# Reading a minibinder's interface with a Chishiella DUF4240 protein

The starting design is a 93-residue minibinder that lays two helices against its target, a DUF4240 domain-containing protein from Chishuiella. No binding was measured here: every structure and outcome is a computed prediction.

Target sequence: MDFLDDLFNSFSVPAEPISGMLEEDLFWQIIENSLQEASNLNEQRQSLALELERLTAEDIIGFQIRLENLLFSLHSPEIWCAACIMNDETDPKHFFYFKNWIVSQGRELFEKALSHPDRLSYYFKEGFNEDDLYEFENFHSITNELFMVKVGLPIANYIEKKQLENFTENFPKPDFDWDDENFTNLQIFCPKLYKIFVEDYFVDEEDEEEDEDDIL

Starting design: MKREEKRLKEKIRELKILLRFNILELFSIFLDLIEYKIEFKKLSKNPDSGNKKKLKRIAKRLEKLSKDFEEDKEQIVELIIKLYEAFKELEEQ

A model of the two together, with the target as the first chain:
């Protein structure tokens, strides 16, 4: 393939920044396709990049806008509670990774968590996890990284500034009164998750000075 | 013949995209590793029970990211090999 062919086969981008969200059913179909071909988060990341690569620039941009909208719907004290329990502690950065994990693992998991995060007690094993962390730290960046590969410019340059104001970096700071050292509220709010991740795991905290214990 | 050549060209296009994508990701993982190592070092200077728990959690994340870094390196090598083989196969068309 010569240089001239590459130059004239350029990927078409919108002339002006856009604000259109990808249609929600199509968003979830893309996520489901990425899960179908994968056995772990890394394989899913590869599969999703190829799914997005086949879209128009407008649809890739719309996918990111939809993702931000769904992440905002999970930006709540209830979801924060689940993050504290399932990942043993959280802060704004790791809460963001937890929300991304929820979205990345499909519509059913997302809808269960959104309705009440304690329902994750029944479904968390259906999602990929690595080393008992329910986080997908490089999920959110997939779209921009692919866009950079195809276009050479950040995806944000093609998104209306008003829409960017609704993106993760502009979410309200999580100022929830959840603390992994104050387990009373966590247990009341997410009793089934608490039983699985805290009560059944309590031995680790008592055996901090001993060799690893296989009862976990 | 023409169908096989078109399939190979499409495969090469996809491999190029994945290679560039994974190279960007490798740098991203590396930067994350540095960030956690800096935080680990800062917390190690203030020994208390709260920092002990945080250090354990950072160590767990460092271990995961180190594994991810090594896997991404292996995947980049695999993609380079597949790309070379696909170019060789295309030349034979």
């Amino acid at each position: 393939m010569d240089f001239l062919d590459d130059l004239f086969n350029s990927f078409s981008v919108p002339a002006e920044p856009i604000s259109g969200m990808l249609e929600e059913d199509l968003f979830w179909q893309i996520i489901e396709n990425s899960l179908q071909e994968a056995s772990n988060l890394n394989e899913q990341r590869q599969s999703l990049a190829l799914e997005l690569e086949r879209l128009t620039a407008e649809d890739i941009i719309g996918f990111q806008i939809r993702l931000e909208n769904l992440l905002f719907s999970l930006h709540s004290p209830e979801i924060w509670c689940a993050a504290c329990i399932m990942n043993d502690e959280t802060d704004p950065k790791h809460f963001f990774y937890f929300k991304n994990w929820i979205v990345s693992q499909g519509r059913e998991l997302f809808e269960k968590a959104l309705s009440h995060p304690d329902r994750l007690s029944y479904y968390f094993k259906e999602g990929f996890n690595e080393d008992d962390l329910y986080e997908f730290e490089n999920f959110h960046s997939i779209t921009n990284e692919l866009f950079m590969v195809k276009v050479g410019l950040p995806i944000a340059n093609y998104i209306e500034k008003k829409q960017l104001e609704n993106f993760t970096e502009n979410f309200p700071k999580p100022d929830f009164d959840w603390d992994d050292e104050n387990f009373t509220n966590l247990q009341i709010f997410c009793p089934k998750l608490y039983k699985i991740f805290v009560e059944d795991y309590f031995v680790d905290e008592e055996d901090e000075e001993e060799d690893e214990d296989d009862i976990l | 013949m023409k169908r096989e050549e078109k399939r190979l060209k499409e495969k090469i296009r996809e491999l190029k995209i994945l290679l560039r994508f994974n190279i960007l990701e490798l740098f991203s993982i590396f930067l994350d590793l540095i960030e956690y190592k800096i935080e680990f070092k800062k917390l190690s200077k203030n020994p208390d029970s709260g920092n002990k728990k945080k250090l354990k959690r950072i160590a767990k994340r460092l271990e995961k990211l180190s594994k991810d870094f090594e896997e991404d390196k292996e995947q980049i090598v695999e993609l380079i090999i597949k790309l070379y083989e696909a170019f060789k196969e295309l030349e034979e068309q």

On the binder's first helix, I17, L18 and F21 rest against a target surface that includes A49, L50, E53 and I142. The second helix presents R57, K60, R61 and K64 to loops rich in acidic residues.

## 1. L65F

The binder's L65 rests against the target's E137. Is L65F predicted to impair binding?

No, predicted binding is left intact. The phenylalanine touches the same glutamate and finds no new partner, so its extra bulk seems to add little. The starting design stays.

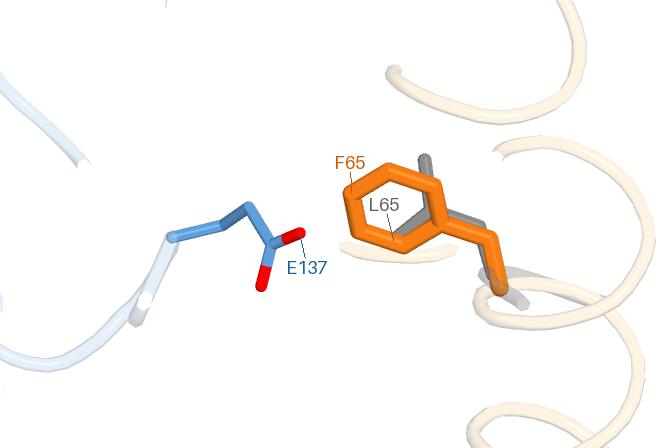
L65F beside the target's E137, with the old side chain gray, the new one orange and target residues blue. Dashes in these pictures mark polar contacts in a single prediction; the description keeps to bonds found in a majority of the models.

## 2. R20Q

The binder's R20 leans on the target's V149 and hydrogen-bonds to its backbone. Is the R20Q variant predicted to be the better binder?

No, it is predicted to be comparable, and R20 stays. Glutamine still touches V149 without the hydrogen bond, and the binder's K64 loses its salt bridge to the target's E130. Neither bond appears essential.

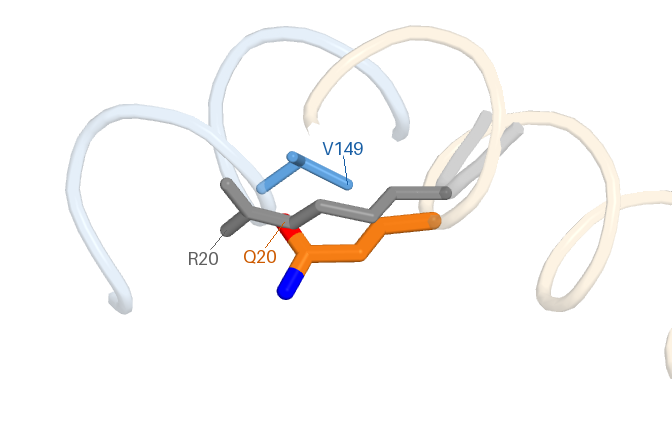
R20Q with the target's V149.

## 3. K64Y

The binder's K64 lies against the target's E130 and forms salt bridges with E130 and E137. Does K64Y make a stronger or a weaker predicted binder?

A weaker one, so it is dropped. Tyrosine settles against the target's L133, and the salt bridges disappear, as do the binder's bonds to the target's K93 and H94. A neutral ring is probably a poor substitute for positive charge beside this acidic loop.

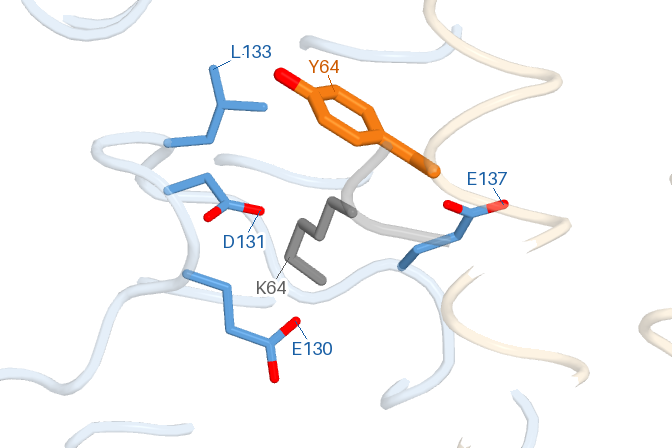
K64Y among the target's E130, D131, L133 and E137.

## 4. E14Y

The binder's E14 touches the target's L50 and pairs with the charge of R54. Is E14Y expected to impair binding?

Yes, predicted binding is severely impaired, and E14 stays. The variant cannot be placed reliably on the target, so there are no new contacts to read. The large ring may simply not fit.

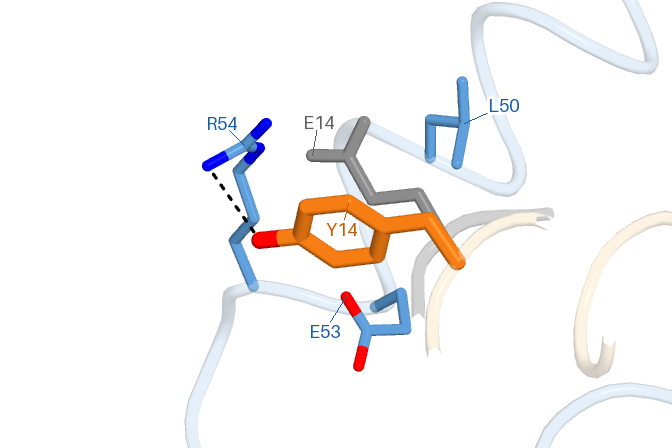
E14Y near the target's L50, E53 and R54.

## 5. E14D and Q75T

The binder's E14 meets the target's L50 and R54, while its Q75 rests on the target's Q46. Do E14D and Q75T together make a better predicted binder?

No, a comparable one, and neither is kept. Aspartate preserves the L50 contact and R54 salt bridge, though it sits near the target's similarly charged E53. Threonine hydrogen-bonds to the target's N42. The pair seems to trade similar interactions.

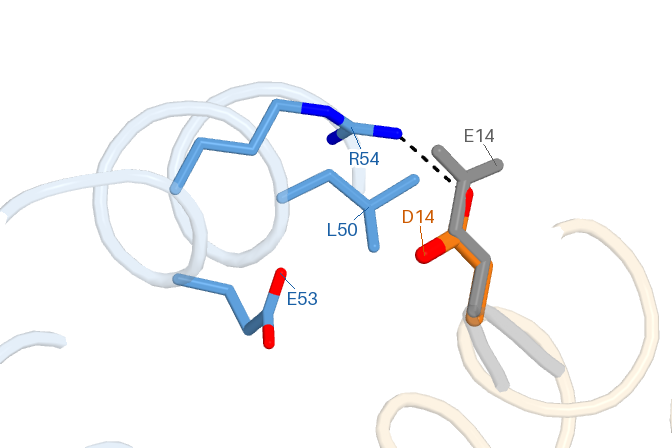
E14D with the target's L50, E53 and R54.

## 6. K64I

The binder's K64 offers its charge to the target's E130 and E137. Which better describes the K64I variant in the prediction: stronger than the best design so far, or weaker?

Weaker, and lysine stays. Isoleucine touches the target's E130 and L133 but cannot form salt bridges. As with tyrosine, nonpolar contact apparently fails to make up for the lost charge.

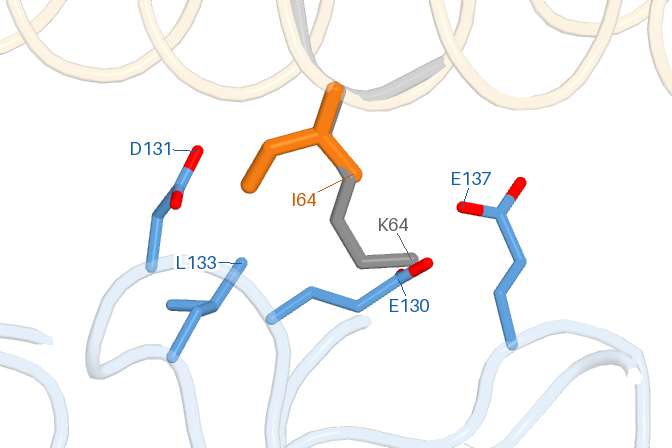
K64I among the target's E130, D131, L133 and E137.

## 7. E25D and R57K

The binder's E25 touches the target's R45 and hydrogen-bonds to N138. Its R57 forms salt bridges with the target's D88 and E89. Are E25D and R57K together predicted to impair binding?

Yes, predicted binding suffers, and the pair is discarded. Aspartate keeps the N138 bond and gains a salt bridge to R45, but lysine only grazes E89. The binder's K60 and L65 also lose contacts. A looser second helix could be responsible, though neither replacement can be singled out.

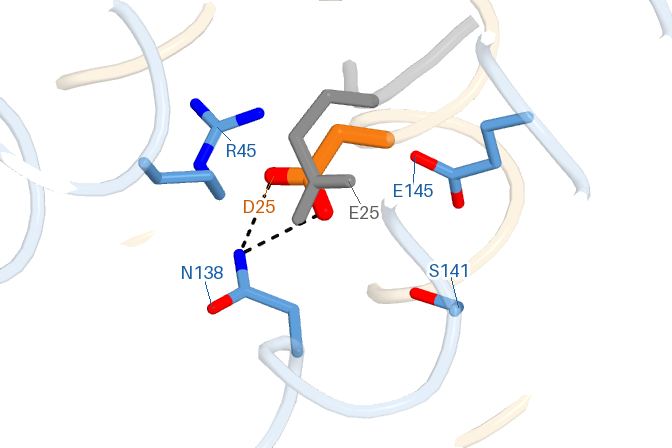
E25D with the target's R45, N138, S141 and E145.

## 8. R13Q and R57K

The binder's R13 pairs with the target's E53 but sits near the positive R54 and K150. Its R57 pairs with the target's D88 and E89. Is the variant with R13Q and R57K predicted to be the better binder?

Yes, and it becomes the best design so far. Glutamine only brushes the target's D6 and S10, while lysine lies against N87 and D88 and hydrogen-bonds to N87's backbone. The binder's I17 now reaches the target's V149 and K150, and its F21 reaches L146.

Relieving charge repulsion may let the first helix settle differently. Still, R57K has now appeared in both a loss and a gain, and neither replacement is tested alone.

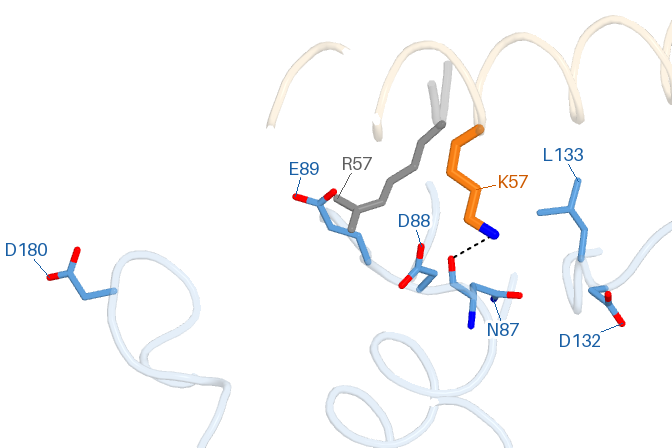
R57K near the target's N87, D88 and E89.

## 9. E14P and K57L

The binder's E14 touches the target's L50 and E53 and pairs with R54, while its K57 bonds to the target's N87. Do E14P and K57L strengthen or weaken predicted binding?

Neither: it is equivalent, and the pair is not kept. Proline makes only glancing contact with E53, and leucine rests on the target's E89. The R54 salt bridge thus looks dispensable, suggesting that tyrosine's problem at position 14 is size more than lost charge.

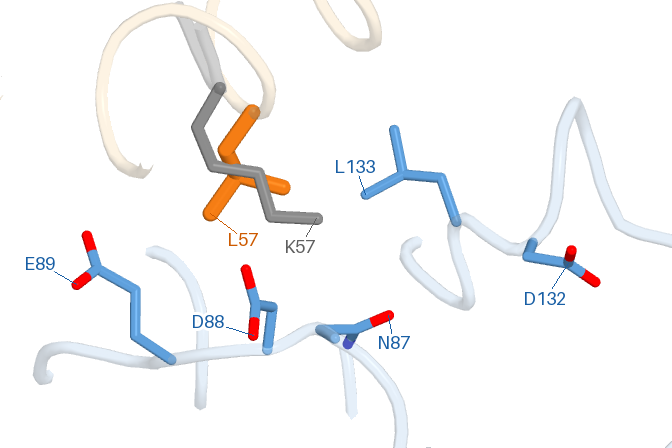
K57L near the target's N87, D88 and E89.

## 10. K60I

The binder's K60 hydrogen-bonds to the backbone of the target's D131. Does K60I impair modelled binding?

No, modelled binding holds steady, and K60 stays. Isoleucine gives up the bond and nestles against the target's L133, which the binder's R61 now touches too. Hydrophobic contact plausibly offsets the loss.

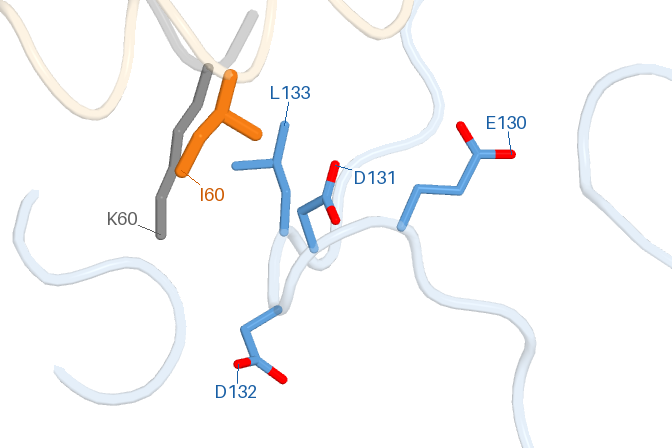
K60I beside the target's E130, D131, D132 and L133.

## 11. R61V

The binder's R61 lies against the target's H94, hydrogen-bonds to it and forms a salt bridge with E135. Is the R61V variant predicted to bind better?

No, it is predicted to be far worse and is dropped. No dependable bound arrangement emerges. Short, uncharged valine presumably cannot span the distance between H94 and E135 or supply arginine's bonds.

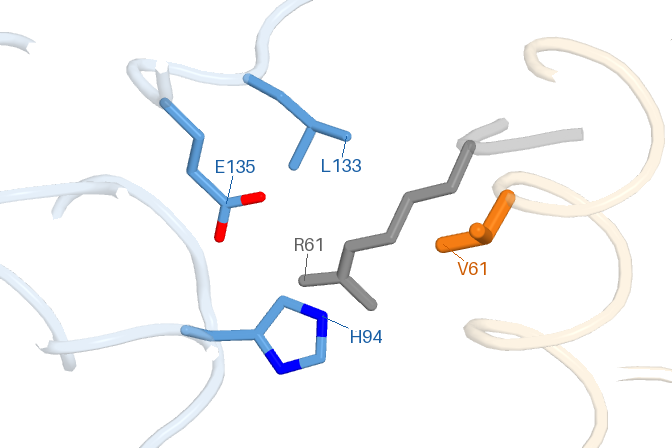
R61V with the target's H94, L133 and E135.

## 12. L24H

In the best design so far, the binder's L24 sits against the target's V149. Should we expect a stronger or a weaker binder from L24H?

A much weaker one is predicted, so leucine stays. The variant's position on the target is too uncertain to read contacts from. A rigid, polar ring probably suits the neighboring valine less well than leucine does.

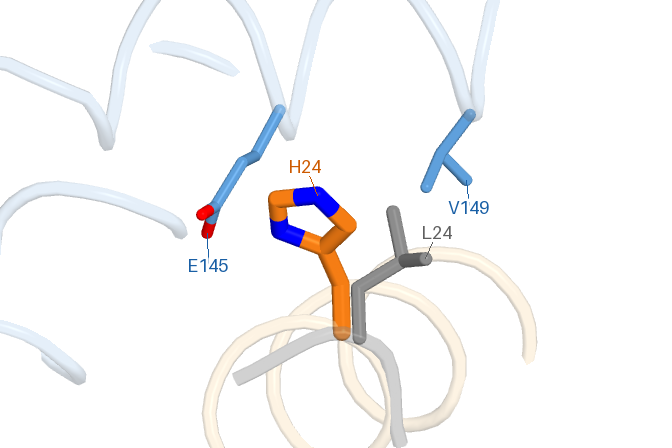
L24H, laid onto the earlier design's pose, with the target's E145 and V149.

## 13. K16T and K64H

The binder's K16 has no lasting target contact, while its K64 touches the target's E130 and pairs with E137. Are K16T and K64H predicted to impair binding?

Yes, predicted binding weakens, and both are set aside. Threonine skims the target's L7. Histidine, usually uncharged, still touches E130 but loses the E137 salt bridge. That echoes the other replacements at position 64, although K16T may contribute.

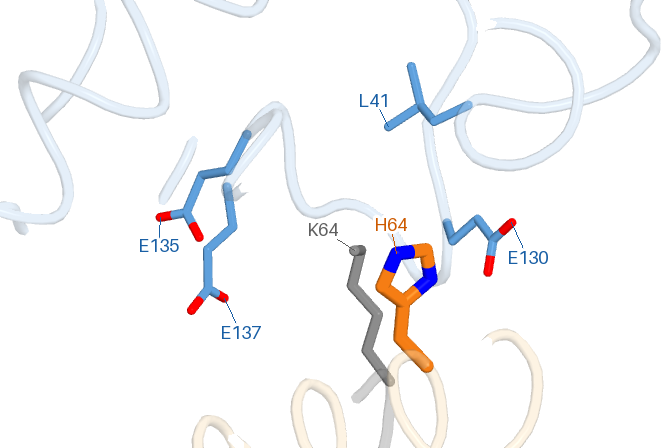
K64H near the target's L41, E130, E135 and E137.

## 14. D72T

The binder's D72 hydrogen-bonds to the target's N42 and Q46 and forms a salt bridge with R45. Does D72T give the better predicted binder?

Yes, and it is carried forward. Threonine exchanges those interactions for a hydrogen bond to R45, which hardly explains a gain. The benefit may lie elsewhere: the binder's L18 now touches the target's A49, and its K64 leans on the target's E137 and bonds to the backbone of E135.

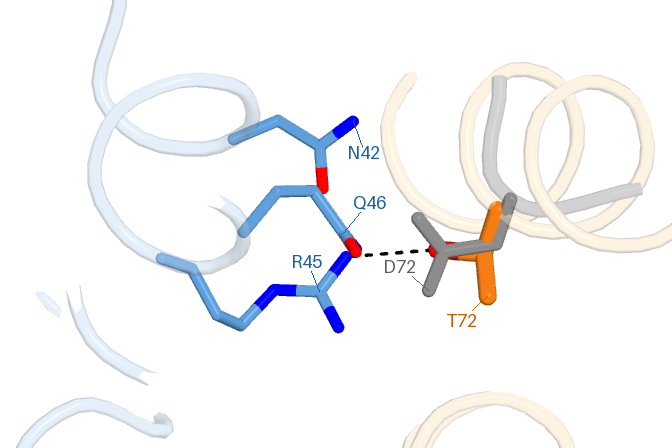
D72T with the target's N42, R45 and Q46.

## 15. A59T

The binder's A59 makes no sustained contact with the target. Is the A59T variant predicted to be stronger or weaker than the best design so far?

Neither: predicted binding is equivalent, and alanine stays. Threonine also finds no steady partner, which probably explains the lack of effect.

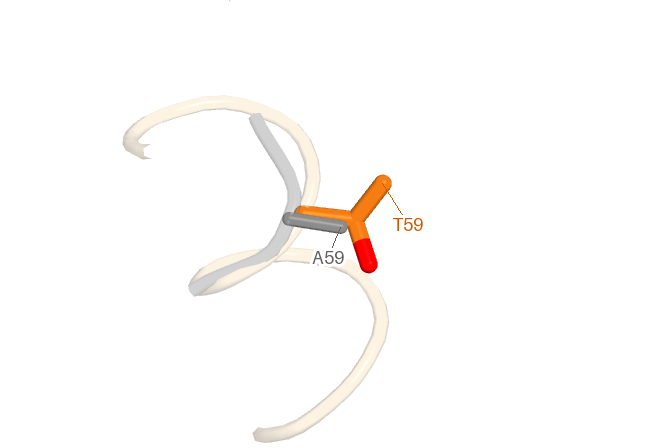
Close-up of A59T, with no target residue near enough to draw.

## What this target wants from a binder

The best design overall comes from design 14 and carries R13Q, R57K and D72T. It is predicted to bind far better than the start, with a confidently modelled interface.

Final design: MKREEKRLKEKIQELKILLRFNILELFSIFLDLIEYKIEFKKLSKNPDSGNKKKLKKIAKRLEKLSKDFEETKEQIVELIIKLYEAFKELEEQ

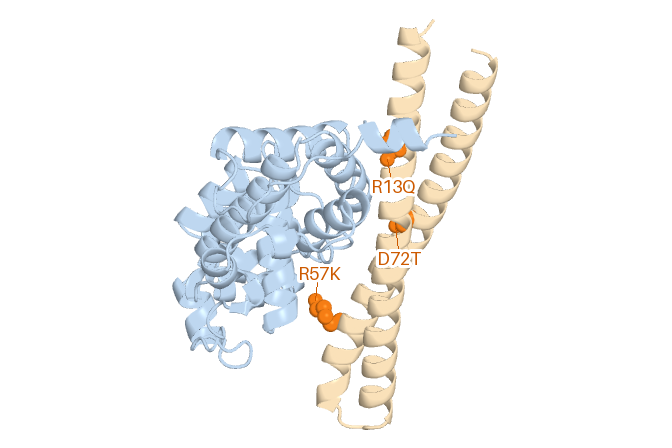
The final complex, with the target pale blue, the binder pale orange and side chains that differ from the start as orange spheres.

On the binder's first helix, the predictions favor a hydrophobic face, with leucine at 24 against the target's V149. The binder's I17, L18 and F21 extend that face over the target's A49, L50, I142 and L146, though they are never varied.

On the second helix, they favor long, positive side chains at two places: arginine at 61 for the target's H94 and E135, and lysine at 64 for E137. A small, neutral threonine is preferred at 72, facing the target's R45. Glutamine at 13 and lysine at 57 are favored as a pair.

Binder positions 20, 59, 60 and 65 tolerate the replacements tried. The predictions argue against a bulky ring at 14, histidine at 24, a short nonpolar residue at 61 and loss of charge at 64.